# Shaping a nanobody against a HalOD1 domain

An exposed β-strand poses a double chemical problem. Its backbone offers hydrogen bonds only to a well-aligned partner, while the surrounding side chains demand a match in shape and charge. Here the strand belongs to the HalOD1 output domain-containing protein from Haloprofundus, and the binder is a nanobody. All structures and effects on binding come from a predictive model, not from measurement.

Target sequence: MGCSQREFRRSQERALVVDVVEAVESVSGFEQSELPPLYETVDMEAVENAVRSGSGVVVGFEYSGHTVTVVDNSRLIVEPLERSE

Starting nanobody: QVQLQESGGGLVQAGGSLTLSCAVSGLTFSTYAFGWFRQAPGKEREFVAAIFVKNGRTYYTDSVKGRFTISRDNAKNTVFLQMNSLKPEDTAVYYCAAQRPSSHVFLLHWPTFDYWGQGTQVTVSS

This is the structural model for those sequences.
Amino acid sequence: MGCSQREFRRSQERALVVDVVEAVESVSGFEQSELPPLYETVDMEAVENAVRSGSGVVVGFEYSGHTVTVVDNSRLIVEPLERSE
Amino acid sequence: QVQLQESGGGLVQAGGSLTLSCAVSGLTFSTYAFGWFRQAPGKEREFVAAIFVKNGRTYYTDSVKGRFTISRDNAKNTVFLQMNSLKPEDTAVYYCAAQRPSSHVFLLHWPTFDYWGQGTQVTVSS
């Protein structure tokens, strides 16, 4: 089933941190205050630098039980992190 | 010696299809992520598609999403790029590349790939 992921457009006028947290809130159903602090699990400055390093760049990382992928600095893909048996 | 060898390039009319192959040797295929990159004359090498062999996840740049499909054959240590609905803008040299991904973070950008093929030309005429 290919229904577990969600895609979000990135505003680019806001910090990537904001877009990531909002996307994960949307997928998980948790309020922002219920999510772990993003900066404690991911070096977002390094992620933002990587995203801006060229066109067509894709950066992925784990946050709050999800894989978050930034594609072309224009889309976020949020997928539940699943473990095989 | 790690070797990546592309094949399947050629001349095709707009709207046509091509399948590129990348034969891989000298590494443990299952632990790598493989990508296709392309470089048009006068432009920088850009990401097209990638596949993570371990979990089968795929990623595509926006301009090819829905038209190109990356896949692999673990038994043959081969990565494929099926290119459909080709446009003149897809004209480029296509490169296969490999990286060993981190367990928690990855970056699909050409400087982070360790091994590269020699490239295969794809030309799409209008």

Numbering is sequential along each chain, not by an antibody scheme. Initially, the binder's third complementarity-determining loop (CDR3) pairs with the target strand: H104, F106 and L108 form backbone hydrogen bonds with target E62, G60 and V58, respectively. In the binder's CDR2, R57 forms a salt bridge with target E79, and Y59 rests against target V58 and T69. Every substitution is made in the binder, and each design is compared with the running best.

## Design 1: L to I at position 107

Predicted affinity is sharply up. Like leucine, isoleucine in this CDR3 position touches target A50, in a helix, and V59, in the strand. Binder H109 also gains contact with target S53. Isoleucine branches nearer the backbone, which may favor an extended chain and a closer fit here. This becomes the running best.

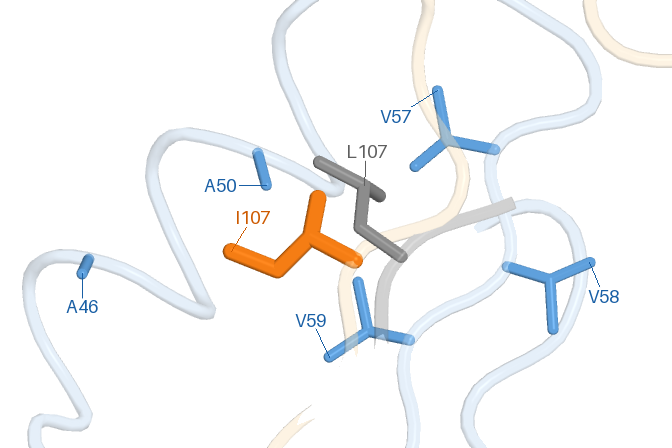
L to I at position 107 beside target A50 and V59, with the old side chain gray, the new one orange and target residues blue. The close-ups each come from a single predicted structure, whose polar contacts are dashed; some don't hold up in repeat predictions, and the text doesn't count them.

## Design 2: H to K at position 104, L to F at 108, H to S at 109

Scored against the target, this variant shows a loss in predicted affinity. Binder positions 104 and 108 keep their backbone bonds. Serine, however, loses the hydrogen bond that H109 makes to target S53, and binder V105 leaves target F61. These losses may outweigh new bonds from the binder's framework. Design 1 stays.

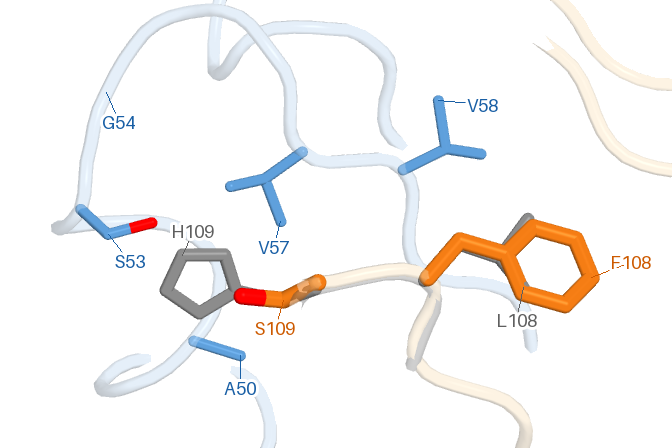
L to F at 108 and H to S at 109, near target S53, V57 and V58.

## Design 3: R to H at position 57, Y to D at 59, F to V at 106

With these substitutions, the binder is expected to bind far less avidly. The model finds no reliable arrangement of the complex. The changes remove the arginine paired with target E79, the ring against T69 and the ring over G60, and any could be responsible.

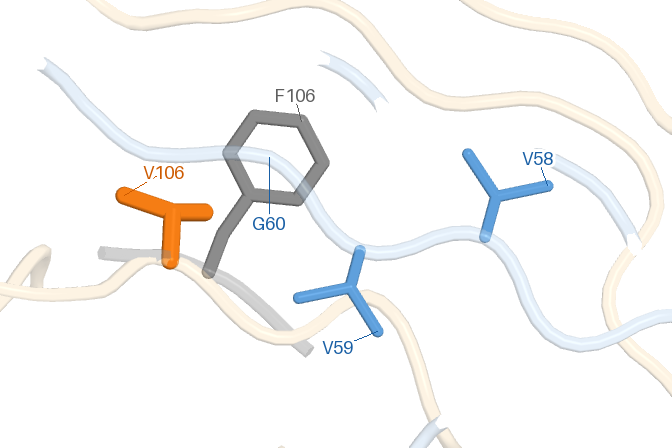
F to V at 106, beside target V58, V59 and G60.

## Design 4: S to R at position 103, H to K at 104, L to F at 108, H to T at 109

If you make these changes, predicted binding goes down. Binder R103 only grazes target E62, as serine does, and the backbone pairing survives. Threonine at 109 keeps contact with target V57 but loses S53, echoing design 2. Small hydroxyl side chains may lack histidine's reach.

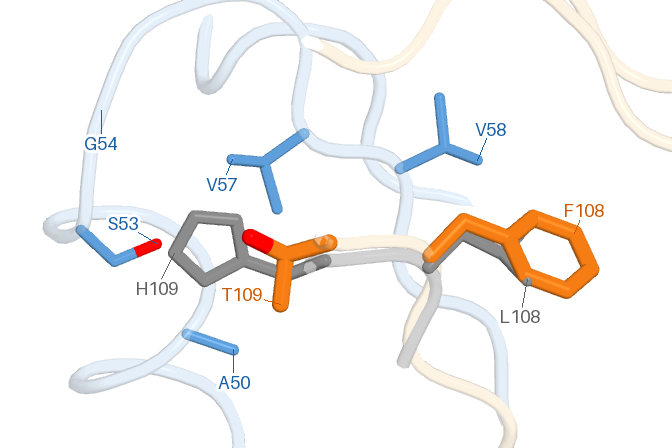
H to T at 109 and L to F at 108, near target S53, V57 and V58.

## Design 5: T to S at position 31, H to K at 104, V to F at 105

Predicted affinity is up. Binder position 31, in CDR1, makes no lasting contact either way. K104 keeps the backbone bond and now lies against target E62, whose charge it complements. F105 trades valine's contact with target F61 for helical V47, plausibly covering more nonpolar surface. No single substitution can be credited, but all three carry forward in the new running best.

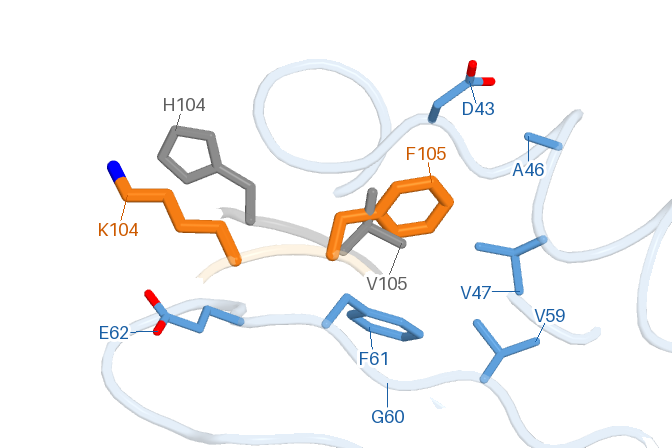
V to F at 105 and H to K at 104, near target V47, F61 and E62.

## Design 6: L to V at position 108

This variant registers a loss in computed affinity. Valine keeps both the backbone bond and the contact with target V58. The binder's CDR2 gains hydrogen bonds to target T67 and T69, but H109 loses its bond to S53. The shorter, β-branched side chain may seat the loop less well.

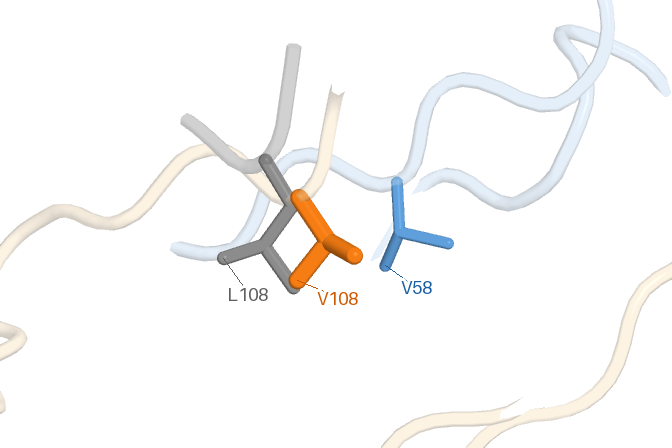
L to V at 108, beside target V58.

## Design 7: K to S at position 54

The binder is predicted to bind about as before. Neither residue at this CDR2 position touches the target consistently, which probably explains why removing the charge matters little. Design 5 remains the running best.

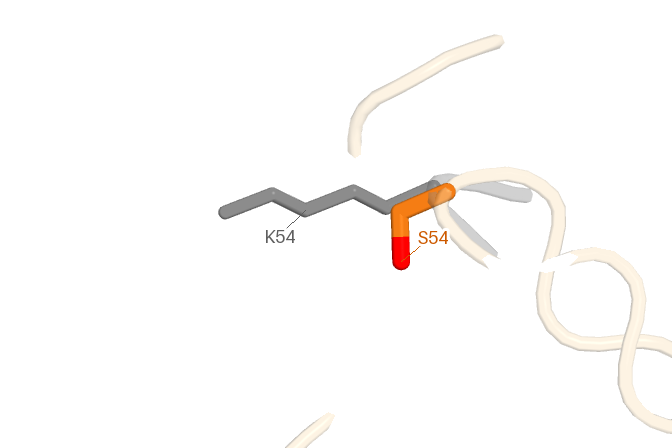
K to S at 54, with no target residue close enough to draw.

## Design 8: L to F at position 108, H to S at 109, W to V at 110

Make these substitutions and modelled binding stays roughly put. Binder position 110 has no persistent contact before or after. S109 again gives up target S53, while F108 holds V58 and the binder's framework F47 gains a backbone bond to target G56. Gain and loss may cancel, and nothing carries forward.

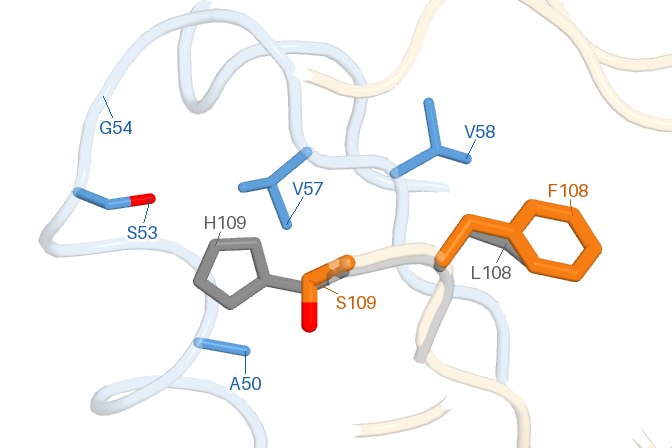
L to F at 108 and H to S at 109, near target S53, V57 and V58.

## Design 9: S to T at position 103, K to R at 104, F to L at 105, L to H at 108

Predicted affinity is sharply down. No dependable binding geometry emerges. Losing the ring against target V47 or placing polar histidine beside target V58 could each be costly, but their effects cannot be separated from the other changes.

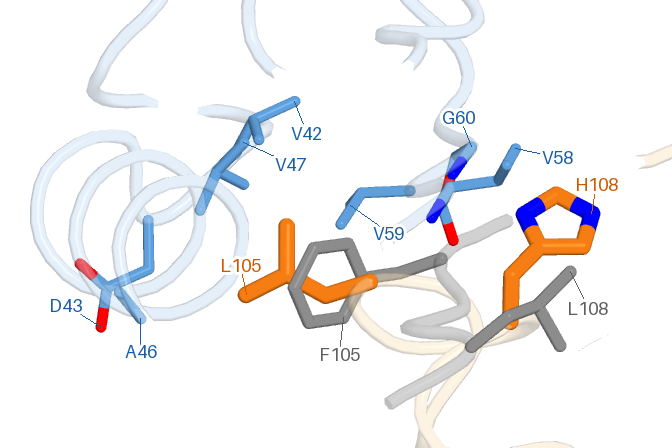
F to L at 105 and L to H at 108, near target V47 and V58.

## Design 10: K to S at position 54, S to N at 102, S to E at 103, L to F at 108

Against the target, this variant shows a predicted gain in affinity. The new binder residues at 54, 102 and 103 make no lasting contact. F108 keeps leucine's interactions with target V58, although binder Y59 leaves that residue. In the framework, F47 bonds to the backbone of target G56 and D62 meets target V71.

Unlike earlier F108 designs, this one retains H109, so it may combine the G56 and S53 bonds to advantage. That remains an inference, since the substitutions arrive together. All four enter the new running best.

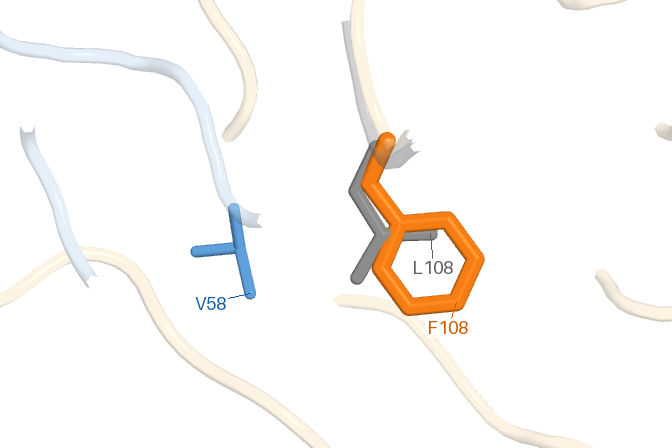
L to F at 108, beside target V58.

## Design 11: K to D at position 104, F to W at 106, F to A at 108

With this set, the binder is expected to hold the target much less tightly. Binder D104 loses the backbone bond to target E62, possibly through charge repulsion. W106 and A108 keep their strand pairing, but the binder shifts, and its framework loses bonds to target G56 and D72.

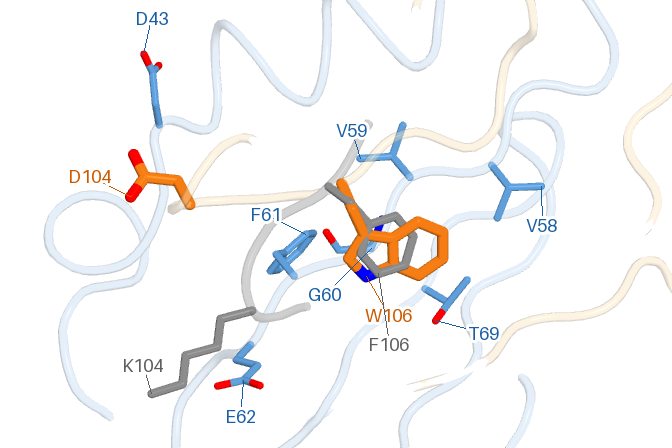
F to W at 106 and K to D at 104, near target G60, F61 and E62.

## Design 12: F to I at position 108

If you make this substitution, predicted binding weakens. Isoleucine still pairs with and touches target V58, but the binder moves. It loses hydrogen bonds to target G56 and D72 while gaining others to T67 and R75. Together with design 6, this suggests that β-branching suits position 108 poorly, despite its benefit at 107.

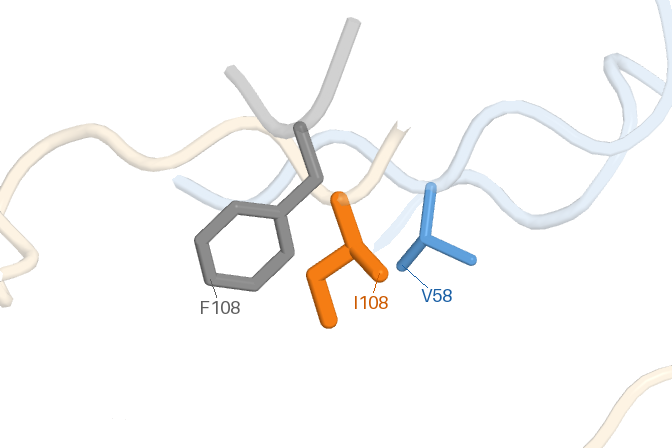
F to I at 108, beside target V58.

## Design 13: Y to E at position 59, F to Y at 106, H to P at 109

Computed affinity is far down. The model cannot place the binder with confidence. Glutamate replaces the ring against target T69, tyrosine adds a hydroxyl near the target strand, and proline restricts the loop while removing the side chain that bonds to target S53. The cause is unresolved.

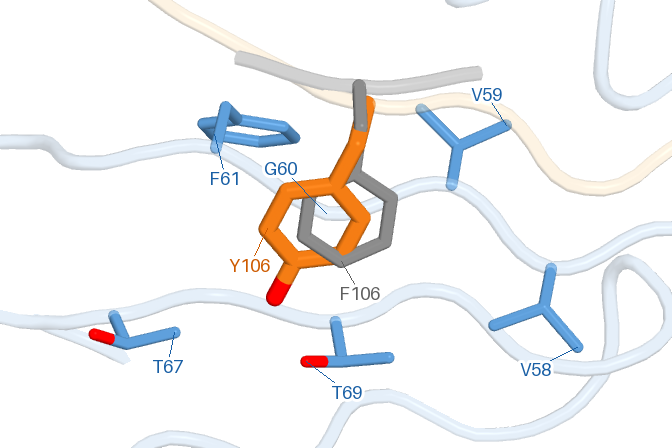
F to Y at 106, near target V59, G60 and T69.

## Design 14: K to N at position 104, F to T at 106, H to L at 109

This variant scores as a large loss in predicted affinity. Again the complex is too uncertain to read. Plausible costs include losing the positive charge beside target E62, the ring over G60 and the hydrogen bond to S53.

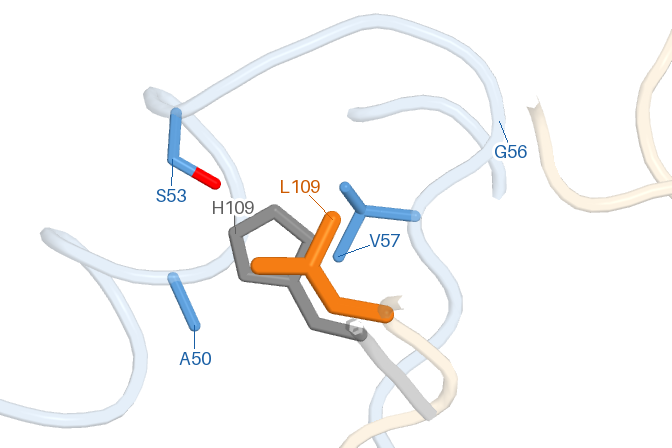
H to L at 109, near target S53 and V57.

## Design 15: K to Y at position 104, F to M at 105, F to Y at 108

So altered, the binder is predicted to bind far less avidly. Strand pairing persists, but binder Y104 no longer lies against target E62. M105 keeps target V47 and exchanges V42 for F61. Y108 still touches target V58, yet the framework loses its hold on target G56, V71 and D72. Backbone pairing alone appears insufficient.

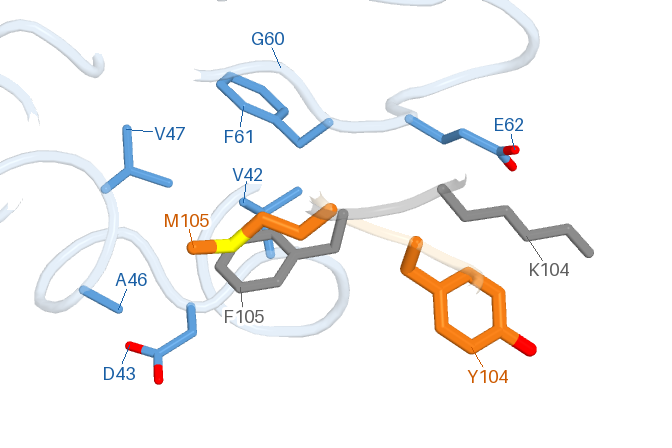
F to M at 105 and K to Y at 104, near target V42, V47, F61 and E62.

## Design 16: Y to V at position 59, K to T at 104, F to W at 105

Make these changes and expected binding drops steeply. Binder T104 preserves the contacts with target E62, though without a complementary charge. W105 leaves target V42 and V47 for F61, perhaps because it is too bulky. Binder V59 touches target V58 instead of T69, and the salt bridge from binder R57 to target E79 disappears.

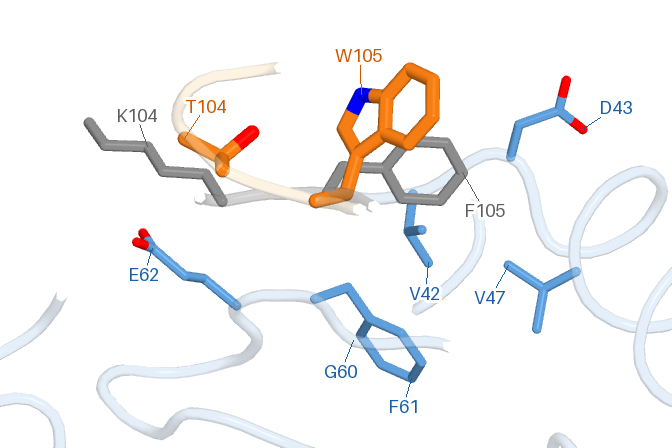
F to W at 105 and K to T at 104, near target V42, V47, F61 and E62.

## Design 17: R to F at position 57, Y to W at 59, F to L at 106, F to P at 108

Predicted affinity falls sharply. No trustworthy complex results. Phenylalanine cannot form a salt bridge with target E79, and proline lacks the amide hydrogen used in strand pairing, a likely liability opposite target V58. The other substitutions may also contribute.

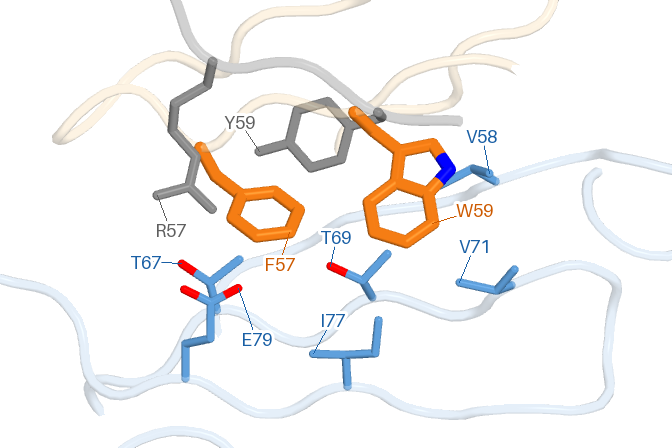
Y to W at 59 and R to F at 57, near target T69 and E79.

## Design 18: S to T at position 31, F to V at 105, F to L at 108

Returning to these starting residues brings a loss in modelled affinity. Binder position 31 stays clear of the target. V105 abandons target V42 and V47 for F61. L108 keeps target V58, but the framework loses its G56 bond and V71 contact. This supports a joint contribution from the two phenylalanines.

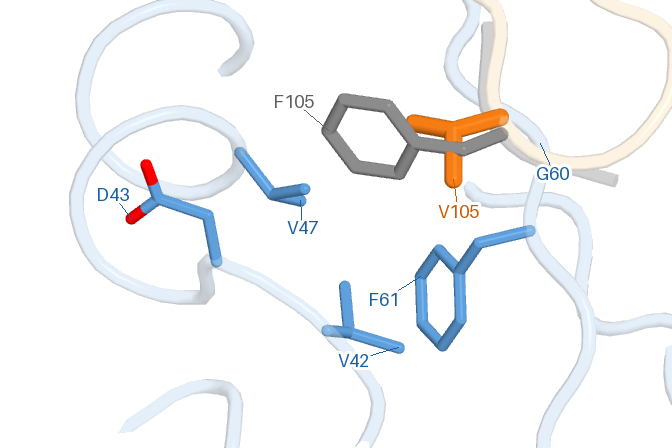
F to V at 105, near target V42, V47 and F61.

## The overall best design

Design 10 is the overall best, with far stronger predicted binding than the start and a confidently modelled interface. It carries S31, S54, N102, E103, K104, F105, I107 and F108.

Final sequence: QVQLQESGGGLVQAGGSLTLSCAVSGLTFSSYAFGWFRQAPGKEREFVAAIFVSNGRTYYTDSVKGRFTISRDNAKNTVFLQMNSLKPEDTAVYYCAAQRPNEKFFIFHWPTFDYWGQGTQVTVSS

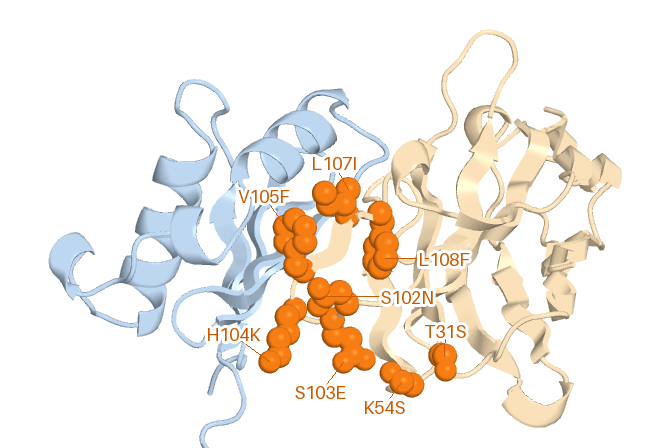
The final complex, with the target pale blue, the binder pale orange and side chains that differ from the start as orange spheres.

## What this target wants from a binder

The predictions favor an extended CDR3 whose positions 104, 106 and 108 pair with the backbone of target E62, G60 and V58. The clearest single gain is isoleucine at binder position 107, which ends up against target A46, A50 and V59. At 108, they favor phenylalanine or leucine over the β-branched residues tested.

Evidence from combined substitutions supports lysine at 104 beside target E62, phenylalanine at 105 against V42 and V47, phenylalanine at 106 over G60, and histidine at 109 bonding to S53. It also supports keeping binder R57 for target E79 and binder Y59 for target T69. Framework contacts with target G56 and D72 appear worth preserving, while binder position 54 seems tolerant.

The predictions disfavor designs with an acid at 104, proline at 108 or 109, or a replacement for Y59 or F106, although none of those changes is tested alone.